The target was NAD kinase (nadK) from Syntrophomonas wolfei subsp. wolfei: MKIILVNNRFKENTEKKAQEIAGQLSALNVEVIIDNGLDEPYAGTVDFIMVLGGDGTMLRAARRYGQRAIPVLGVNMGTVGFLSNIEINELAEYLPLILREEYSLEARMMLEVAVFQQQSLLTRVFCLNELLLRSNSPRMLSFALEISGQKLEPYRGDGLIVSTTTGSTAYSLSAGGPIADPQLDAFIVTPVASHIINKRPLVVSPEREISLHLLEEREAIIGIDGQIKMDFGAENRVLIKRAPHPLLMVNLKAKPFFTSIDRSLQRQ

The starting binder was an antibody Fv: VH: QVQLVESGGGVVQPGRSLRLSCTASGFTFSSYGVHWVRQAPGKGLEWVAAISYEGSNKYYAESVKGRFTISRDNSKNILFLQMDSLRLEDTAVYYCAKDTLWFGKSSYGMDVWGQGTLVTFSS VL: DIQMTQSPSSVSASVGDRVTITCRASQGISSWLAWYQQKPGKAPKLLIYAASSLQSGVPSRFSGSGSGSDFTLTISSLQPEDFATYYCQQANSFPLTFGGGTKVEHK

Modelled complex:
Amino acid sequence: MKIILVNNRFKENTEKKAQEIAGQLSALNVEVIIDNGLDEPYAGTVDFIMVLGGDGTMLRAARRYGQRAIPVLGVNMGTVGFLSNIEINELAEYLPLILREEYSLEARMMLEVAVFQQQSLLTRVFCLNELLLRSNSPRMLSFALEISGQKLEPYRGDGLIVSTTTGSTAYSLSAGGPIADPQLDAFIVTPVASHIINKRPLVVSPEREISLHLLEEREAIIGIDGQIKMDFGAENRVLIKRAPHPLLMVNLKAKPFFTSIDRSLQRQ
Amino acid sequence: QVQLVESGGGVVQPGRSLRLSCTASGFTFSSYGVHWVRQAPGKGLEWVAAISYEGSNKYYAESVKGRFTISRDNSKNILFLQMDSLRLEDTAVYYCAKDTLWFGKSSYGMDVWGQGTLVTFSS
Amino acid sequence: DIQMTQSPSSVSASVGDRVTITCRASQGISSWLAWYQQKPGKAPKLLIYAASSLQSGVPSRFSGSGSGSDFTLTISSLQPEDFATYYCQQANSFPLTFGGGTKVEHK
């Protein structure tokens, strides 16, 4: 059995804990690959991915490995999040079930994002939470949104978020989008500081194709999961689709989504 | 160089058929919707038909519906217009044009045009 | 079908003049209007799309305005190369339709 152990090198105690878990797994004849974010993603065949950390570490793991149909377990290291399933102090209790593959999987939709300059593909990335288009200057953007060939009235404002249902509790929520059940497949399209009063968030079928481009020369940025950014201008276009494969999240311990929402809302 | 070149125009008899072709180069043809637009001598522009980037959506002006068929071969970068049951009022220069909308199933504007091919009738 | 009415049908103007061409849709088309320039014997050239967005390579003396049903193309200071026929075209819904054209002629 071969496992990737994903951590964030810069979080206190995550590197030490990753070495301890790798040692325990090696004693059980399990081969461990540590991904601390410094090297290229491991390209070989693996059976399981264990993420040590918060939602940000899970987002990186999802972008690196989410299209490979590998089970991914989120292990919380002490901060409250939406993407962990068990706590670090529970890992020893659940380890036998992991090794015997006695767990269920929950599919989480991902976005496929293709960015073009004129007619040429610049990059294609996958993300778990959202794409953000935003202004990179004091001036607002004027931009076009098309959903499966249907043009909406031009948008004017600071930007737009296209998120998954998993991403509905991230930046989309802060921008006024709805909280969505992450078991649903959908796009959530949320305007950012719109100057057009009637631009409401939209919930869109995952079978739609979404495209964005600027209607005027402006400096803008595309952000991916809040962790990757790139410049975006009038000669660029972005196409967003449902990714070919969902993230396969491991479920060992019941963790009701709606209970987590109540706790987060009370803290606001 | 981004280019569209029409061919297949000529002199025909009323009631006959003609097939126009438009060859694209210098851009990713399969990423854009394309149109046929015609212009009768001394007259204005008339939109004729459009086809989406992947070929699944086809649209026609009422004046040609049921007589003309638009199609595309993305592997060869060719747009076609099959014109059946031709009438004298179909006399025009026929242009092909690329929509500016990337991966669109609608239209924003036609940013690249061919030079046109003339369709006329013998008396 | 959406009817597009252009006015005037022709304009006599001199180099340096401000030229205004109007286009009216028979029903609302939001901002989905394009403007084209055509010279004799040539294919049309896209000037403006989405009512006010200037196509790449088009001089800034051309501008478009309007939304809903009423639209305007303005040439702020006419140049010798601007003598041509101008067409509006709605891109709101199929079938797409053009205006009747406006010929801008040398006075």

The site considered here comprised strands bearing Phe116, Glu146, His213, Arg237 and Leu239, and loops bearing Gln118, Gln119, Lys151, Pro154 and Leu215. Binder residues are marked HC (heavy chain) or LC (light chain) and numbered sequentially along each chain; unmarked residues belong to the target. All structures and binding effects were computed rather than measured. The starting Fv, which had no reliable modelled pose, served as the first lead.

Step 1 introduced HC p.Tyr32Phe, and predicted affinity remained equally poor. Removing this CDR-H1 hydroxyl left the Fv without a dependable pose, so there were no contacts to interpret.

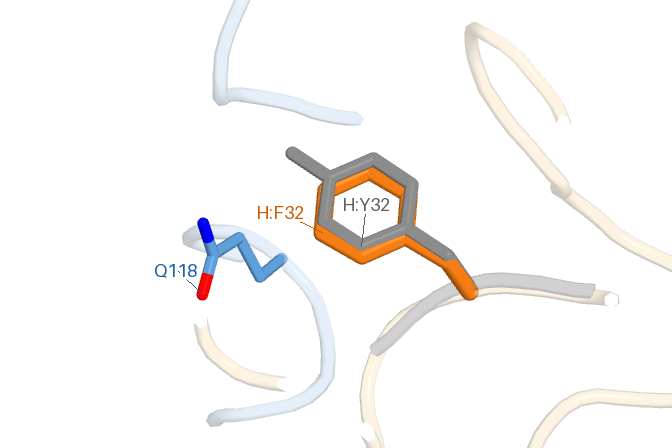
HC p.Tyr32Phe near target Gln118, with the old binder overlaid on the new pose, the old side chain gray, the new one orange and target residues blue. Here and below, any dashes link polar atoms that lie close in one sampled model; the discussion ignores those that don't recur across predictions.

Step 2 tried HC p.Ser31Asn + HC p.Lys105Arg + LC p.Phe94Tyr, and the modelled grip was no tighter or looser than before. These conservative changes in CDR-H1, CDR-H3 and CDR-L3 left the placement uncertain.

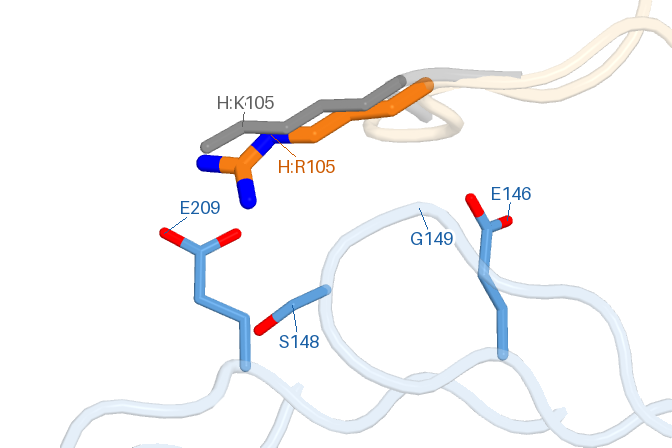
HC p.Lys105Arg with target Glu146, Ser148, Gly149 and Glu209.

In step 3, HC p.Glu54Asp + HC p.Lys105Glu + LC p.Ser52Thr left predicted affinity just as low. Shortening a CDR-H2 acid, reversing a CDR-H3 charge and adding a methyl group in CDR-L2 yielded no convincing complex.

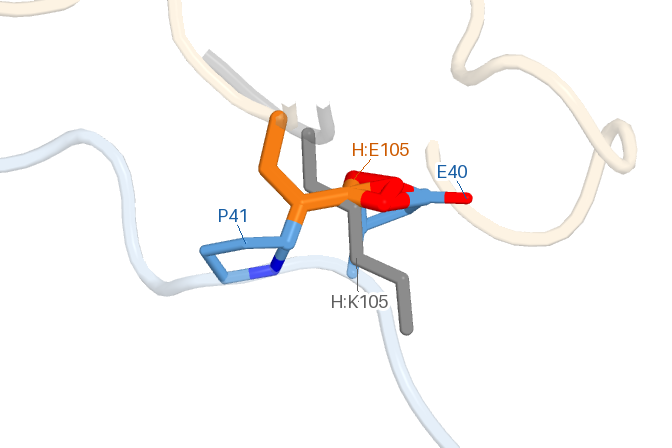
HC p.Lys105Glu near target Glu40 and Pro41, with the old binder overlaid on the new pose.

Step 4, HC p.Lys105Glu + HC p.Ser107Pro, gave a binder predicted to be on par with the current lead. Proline restricts backbone motion, but pairing it with the charge reversal in CDR-H3 did not settle the pose. The starting sequence remained the lead.

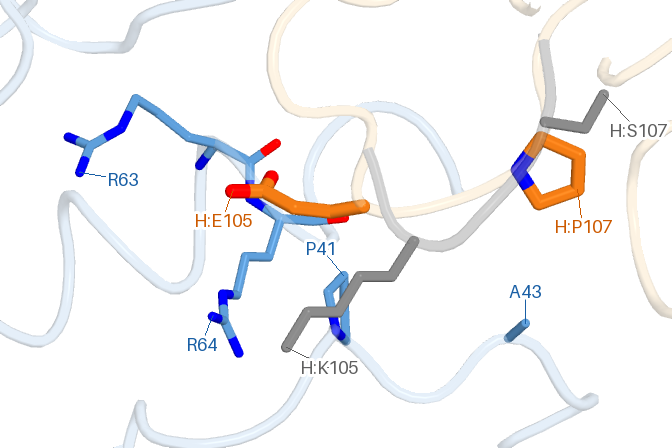
HC p.Lys105Glu + HC p.Ser107Pro near target Pro41, Ala43, Arg63 and Arg64, with the old binder overlaid on the new pose.

Step 5 combined HC p.Ser31Asn + HC p.Gly104Ser + LC p.Ser52Arg + LC p.Phe94Tyr, and the computed interface was far better than that of the current lead. A defined pose emerged, in which HC Ser104 in CDR-H3 hydrogen-bonded to Glu146. HC Asn31 only grazed Gln119, LC Tyr94 made no lasting contact, and LC Arg52 lay near the like charge of Arg156. Serine offers a carboxylate a hydroxyl donor that glycine lacks, making it a plausible contributor, although no change was isolated. All four were carried forward.

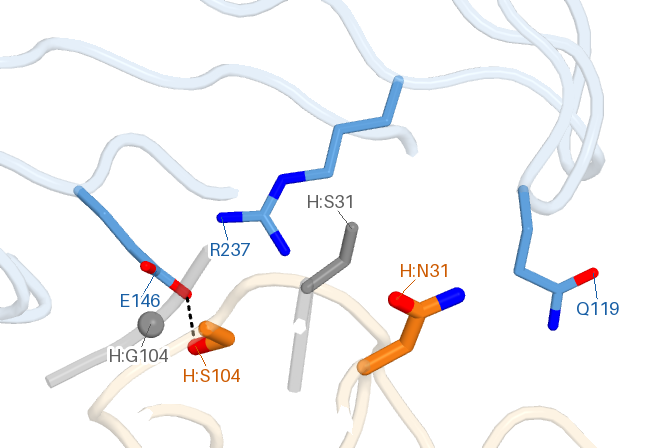
HC p.Ser31Asn + HC p.Gly104Ser with target Gln119, Glu146 and Arg237.

With LC p.Trp32Glu in step 6, affinity was expected to fall sharply. The CDR-L1 tryptophan had rested against Lys151, Pro154 and Leu215, and without it the Fv could no longer be placed reliably. Glutamate might in principle pair with the lysine, but presumably could not replace a broad ring against these largely hydrocarbon side chains. Tryptophan was retained.

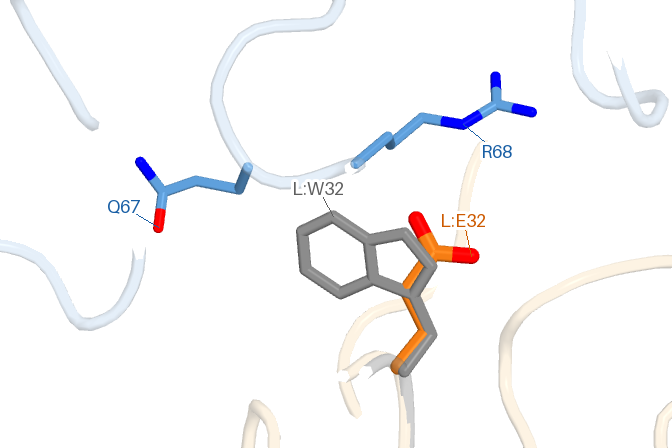
LC p.Trp32Glu near target Gln67 and Arg68, with the old binder overlaid on the new pose.

Step 7 introduced HC p.Thr100His + HC p.Lys105Arg + LC p.Tyr94Phe, and predicted affinity probably decreased. Neither HC position 100 nor LC position 94 touched the target consistently, before or after. HC Lys105 had brushed Glu146 and Gly149, whereas arginine formed a salt bridge with Glu209. HC Asn31 gained packing against Gln119 while HC Trp102 lost it. The new ion pair thus brought no evident net benefit, and the changes were dropped.

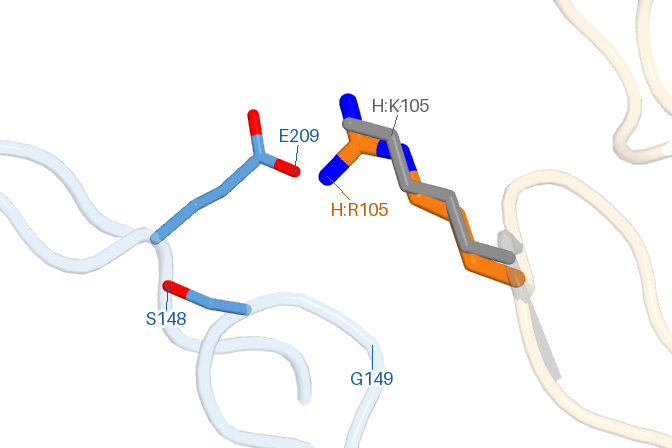
HC p.Lys105Arg with target Ser148, Gly149 and Glu209.

Step 8 tested HC p.Thr100His + HC p.Lys105Arg, and the modelled grip was probably looser than the current lead's. The arginine only skimmed Gly149 and Glu209, the pose shifted, and HC Trp102 lost its packing against Arg237. This suggested that the pair could unsettle CDR-H3 without any light-chain change. Neither was kept.

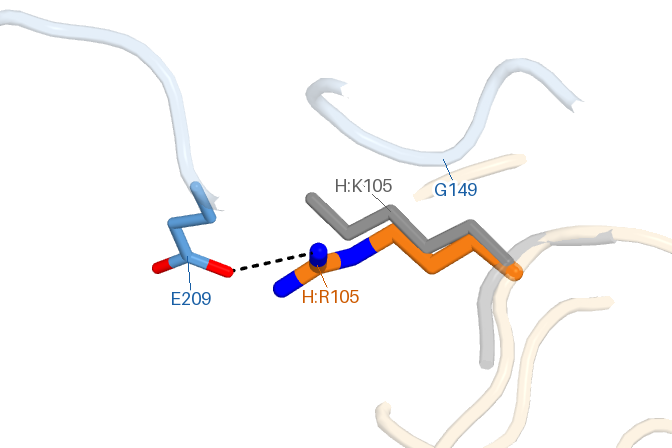
HC p.Lys105Arg with target Gly149 and Glu209.

In step 9, HC p.Trp102Tyr raised predicted affinity. This CDR-H3 tryptophan had packed against Gln118, Gln119 and Arg237, hydrogen-bonding to the Gln118 backbone and, through its own backbone, to Arg237. Tyrosine preserved these interactions and also reached Phe116, while neighbouring HC Phe103 gained a backbone hydrogen bond to Arg237. The smaller ring apparently let the loop seat more snugly. This variant became the current lead.

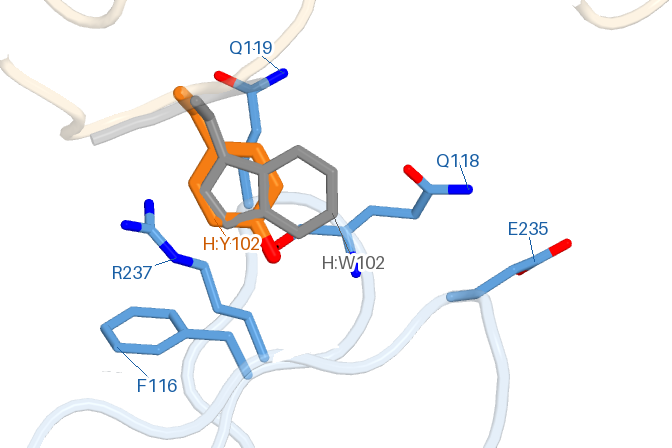
HC p.Trp102Tyr with target Phe116, Gln118, Gln119, Glu235 and Arg237.

Step 10, HC p.Tyr32Phe + HC p.Leu101Ile + HC p.Lys105Arg, gave a binder predicted to be about as tight as the current lead. HC Phe32 still lay against Gln119 but lacked the tyrosine's hydrogen bond, and HC Ile101 in CDR-H3 met His213 and Arg237 as leucine had. HC Arg105 replaced a glancing contact at Gly149 with a salt bridge to Glu209. HC Tyr102 lost both its packing and its hydrogen bond at Gln118, bonding instead to the Glu235 backbone, and HC Phe103 lost its backbone bond to Arg237. Gains and losses seemed to cancel, and the lead stood.

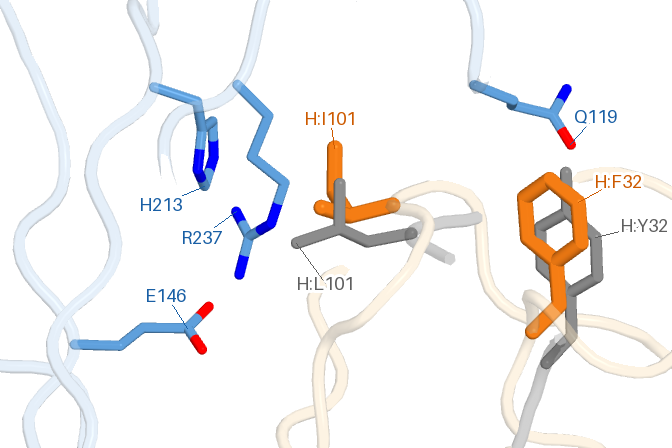
HC p.Tyr32Phe + HC p.Leu101Ile with target Gln119, Glu146, His213 and Arg237.

Step 11 made the change LC p.Ser53Thr, and the computed interface was far worse than that of the current lead. The CDR-L2 serine had hydrogen-bonded to the Leu215 backbone; with threonine, no trustworthy pose remained. Since the hydroxyl was preserved, the added methyl may have crowded a close approach, but the contacts did not establish why the loss was so large. Serine stayed.

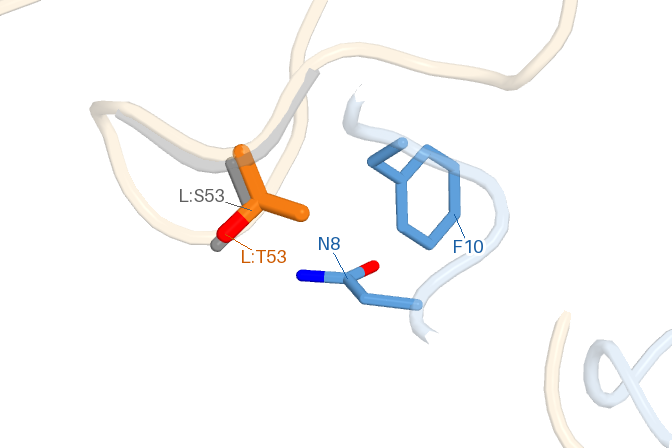
LC p.Ser53Thr near target Asn8 and Phe10, with the old binder overlaid on the new pose.

With HC p.Tyr32Phe + HC p.Leu101Ile in step 12, affinity was expected to increase. HC Phe32 again kept the packing against Gln119 without the hydrogen bond, and HC Ile101 retained His213 and Arg237. HC Tyr102 moved its hydrogen bond from the backbone of Gln118 to that of Glu235. These contacts did not clearly explain the gain, nor could either change be credited alone. The comparison with step 10 did, however, isolate HC Arg105 as a liability here: without it, HC Tyr102 stayed packed against Gln118 and HC Phe103 stayed bonded to Arg237. Both changes entered the current lead.

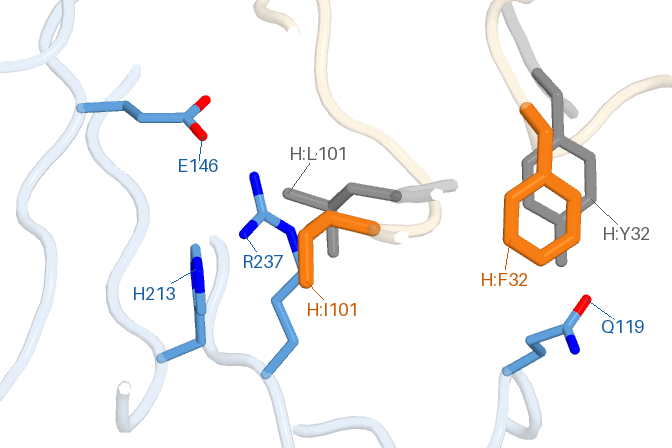
HC p.Tyr32Phe + HC p.Leu101Ile beside target Gln119, Glu146, His213 and Arg237.

Step 13 introduced HC p.Ser104Asn + HC p.Tyr108Asp + LC p.Ala91Asp, and predicted affinity decreased greatly. HC Tyr108 in CDR-H3 had lain against Ala144, Glu146, Lys151 and His213, joining HC Ser104 in hydrogen-bonding to Glu146. The backbone of LC Ala91 in CDR-L3 had bonded to Lys151. The variant had no credible pose. Losing the ring and placing negative charge near Glu146 were plausible causes, although the three effects could not be separated. All were discarded.

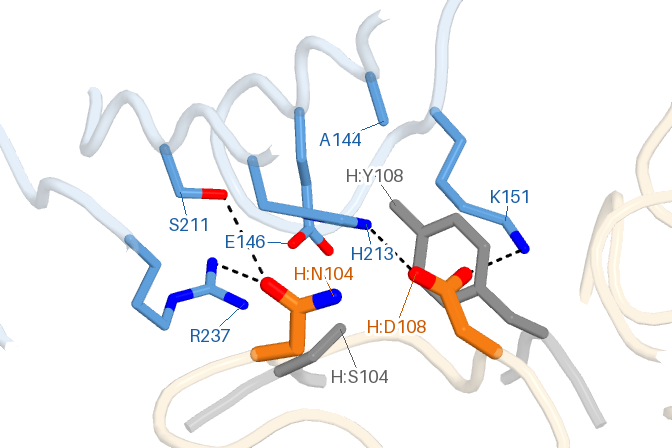
HC p.Ser104Asn + HC p.Tyr108Asp with target Ala144, Glu146, Lys151 and His213.

Step 14 tried HC p.Phe103Leu, and the modelled grip was about as tight as before. Leucine kept this CDR-H3 position's packing against Phe116 and its backbone bond to Arg237, but no longer reached Leu239. Packing was also lost between HC Ile101 and Arg237 and between HC Tyr102 and Gln118. Perhaps in compensation, LC Trp32 gained contact with Glu153 and LC Arg52 with Arg156, while HC Asn31 redirected its Gln119 hydrogen bond to that residue's backbone. Phenylalanine was retained.

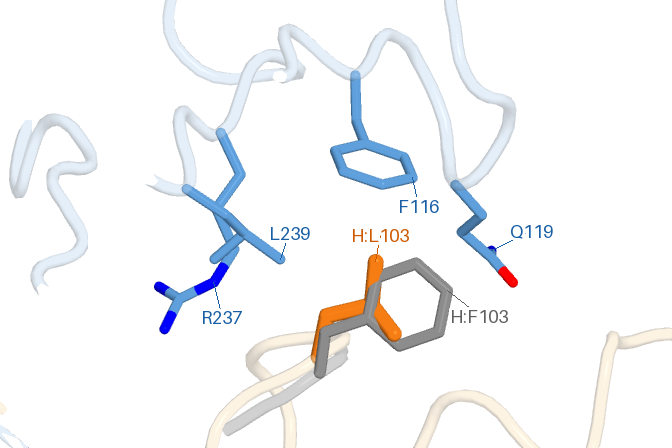
HC p.Phe103Leu with target Phe116, Gln119, Arg237 and Leu239.

The best design overall came from step 12 and carried HC p.Ser31Asn + HC p.Tyr32Phe + HC p.Leu101Ile + HC p.Trp102Tyr + HC p.Gly104Ser + LC p.Ser52Arg + LC p.Phe94Tyr. It was predicted to bind far better than the starting Fv, with moderate confidence in the interface. Its sequence was: VH: QVQLVESGGGVVQPGRSLRLSCTASGFTFSNFGVHWVRQAPGKGLEWVAAISYEGSNKYYAESVKGRFTISRDNSKNILFLQMDSLRLEDTAVYYCAKDTIYFSKSSYGMDVWGQGTLVTFSS VL: DIQMTQSPSSVSASVGDRVTITCRASQGISSWLAWYQQKPGKAPKLLIYAARSLQSGVPSRFSGSGSGSDFTLTISSLQPEDFATYYCQQANSYPLTFGGGTKVEHK

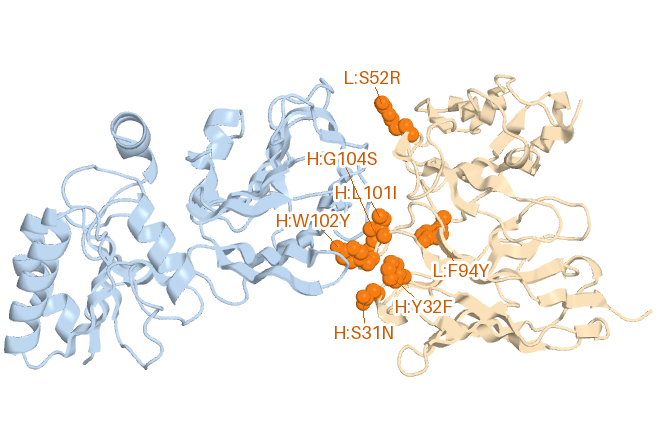
The whole final complex, with the target pale blue, the binder pale orange and side chains that differ from the start as orange spheres.

The predictions favored an interface centred on CDR-H3. HC Ile101 supplied an aliphatic side chain against His213 and Arg237, and tyrosine outperformed tryptophan at HC 102, beside Phe116 and the glutamine loop. HC 103 accepted either phenylalanine or leucine, with its backbone bonded to Arg237. Glu146 was met by the hydroxyls of HC Ser104 and HC Tyr108, and Lys151 by hydrogen bonds with HC Ser106 and the backbones of HC Ser107 and LC Ala91.

Around this centre, the models favored HC Asn31 and HC Phe32 at Gln119, a broad aromatic ring at LC 32 over Lys151, Pro154 and Leu215, and a small serine at LC 53 against the Leu215 backbone. They argued against glutamate at LC 32, threonine at LC 53, and the combination of asparagine at HC 104 with acids at HC 108 and LC 91. They also disfavored arginine at HC 105, whose salt bridge, when it formed, came with lost contacts elsewhere in CDR-H3.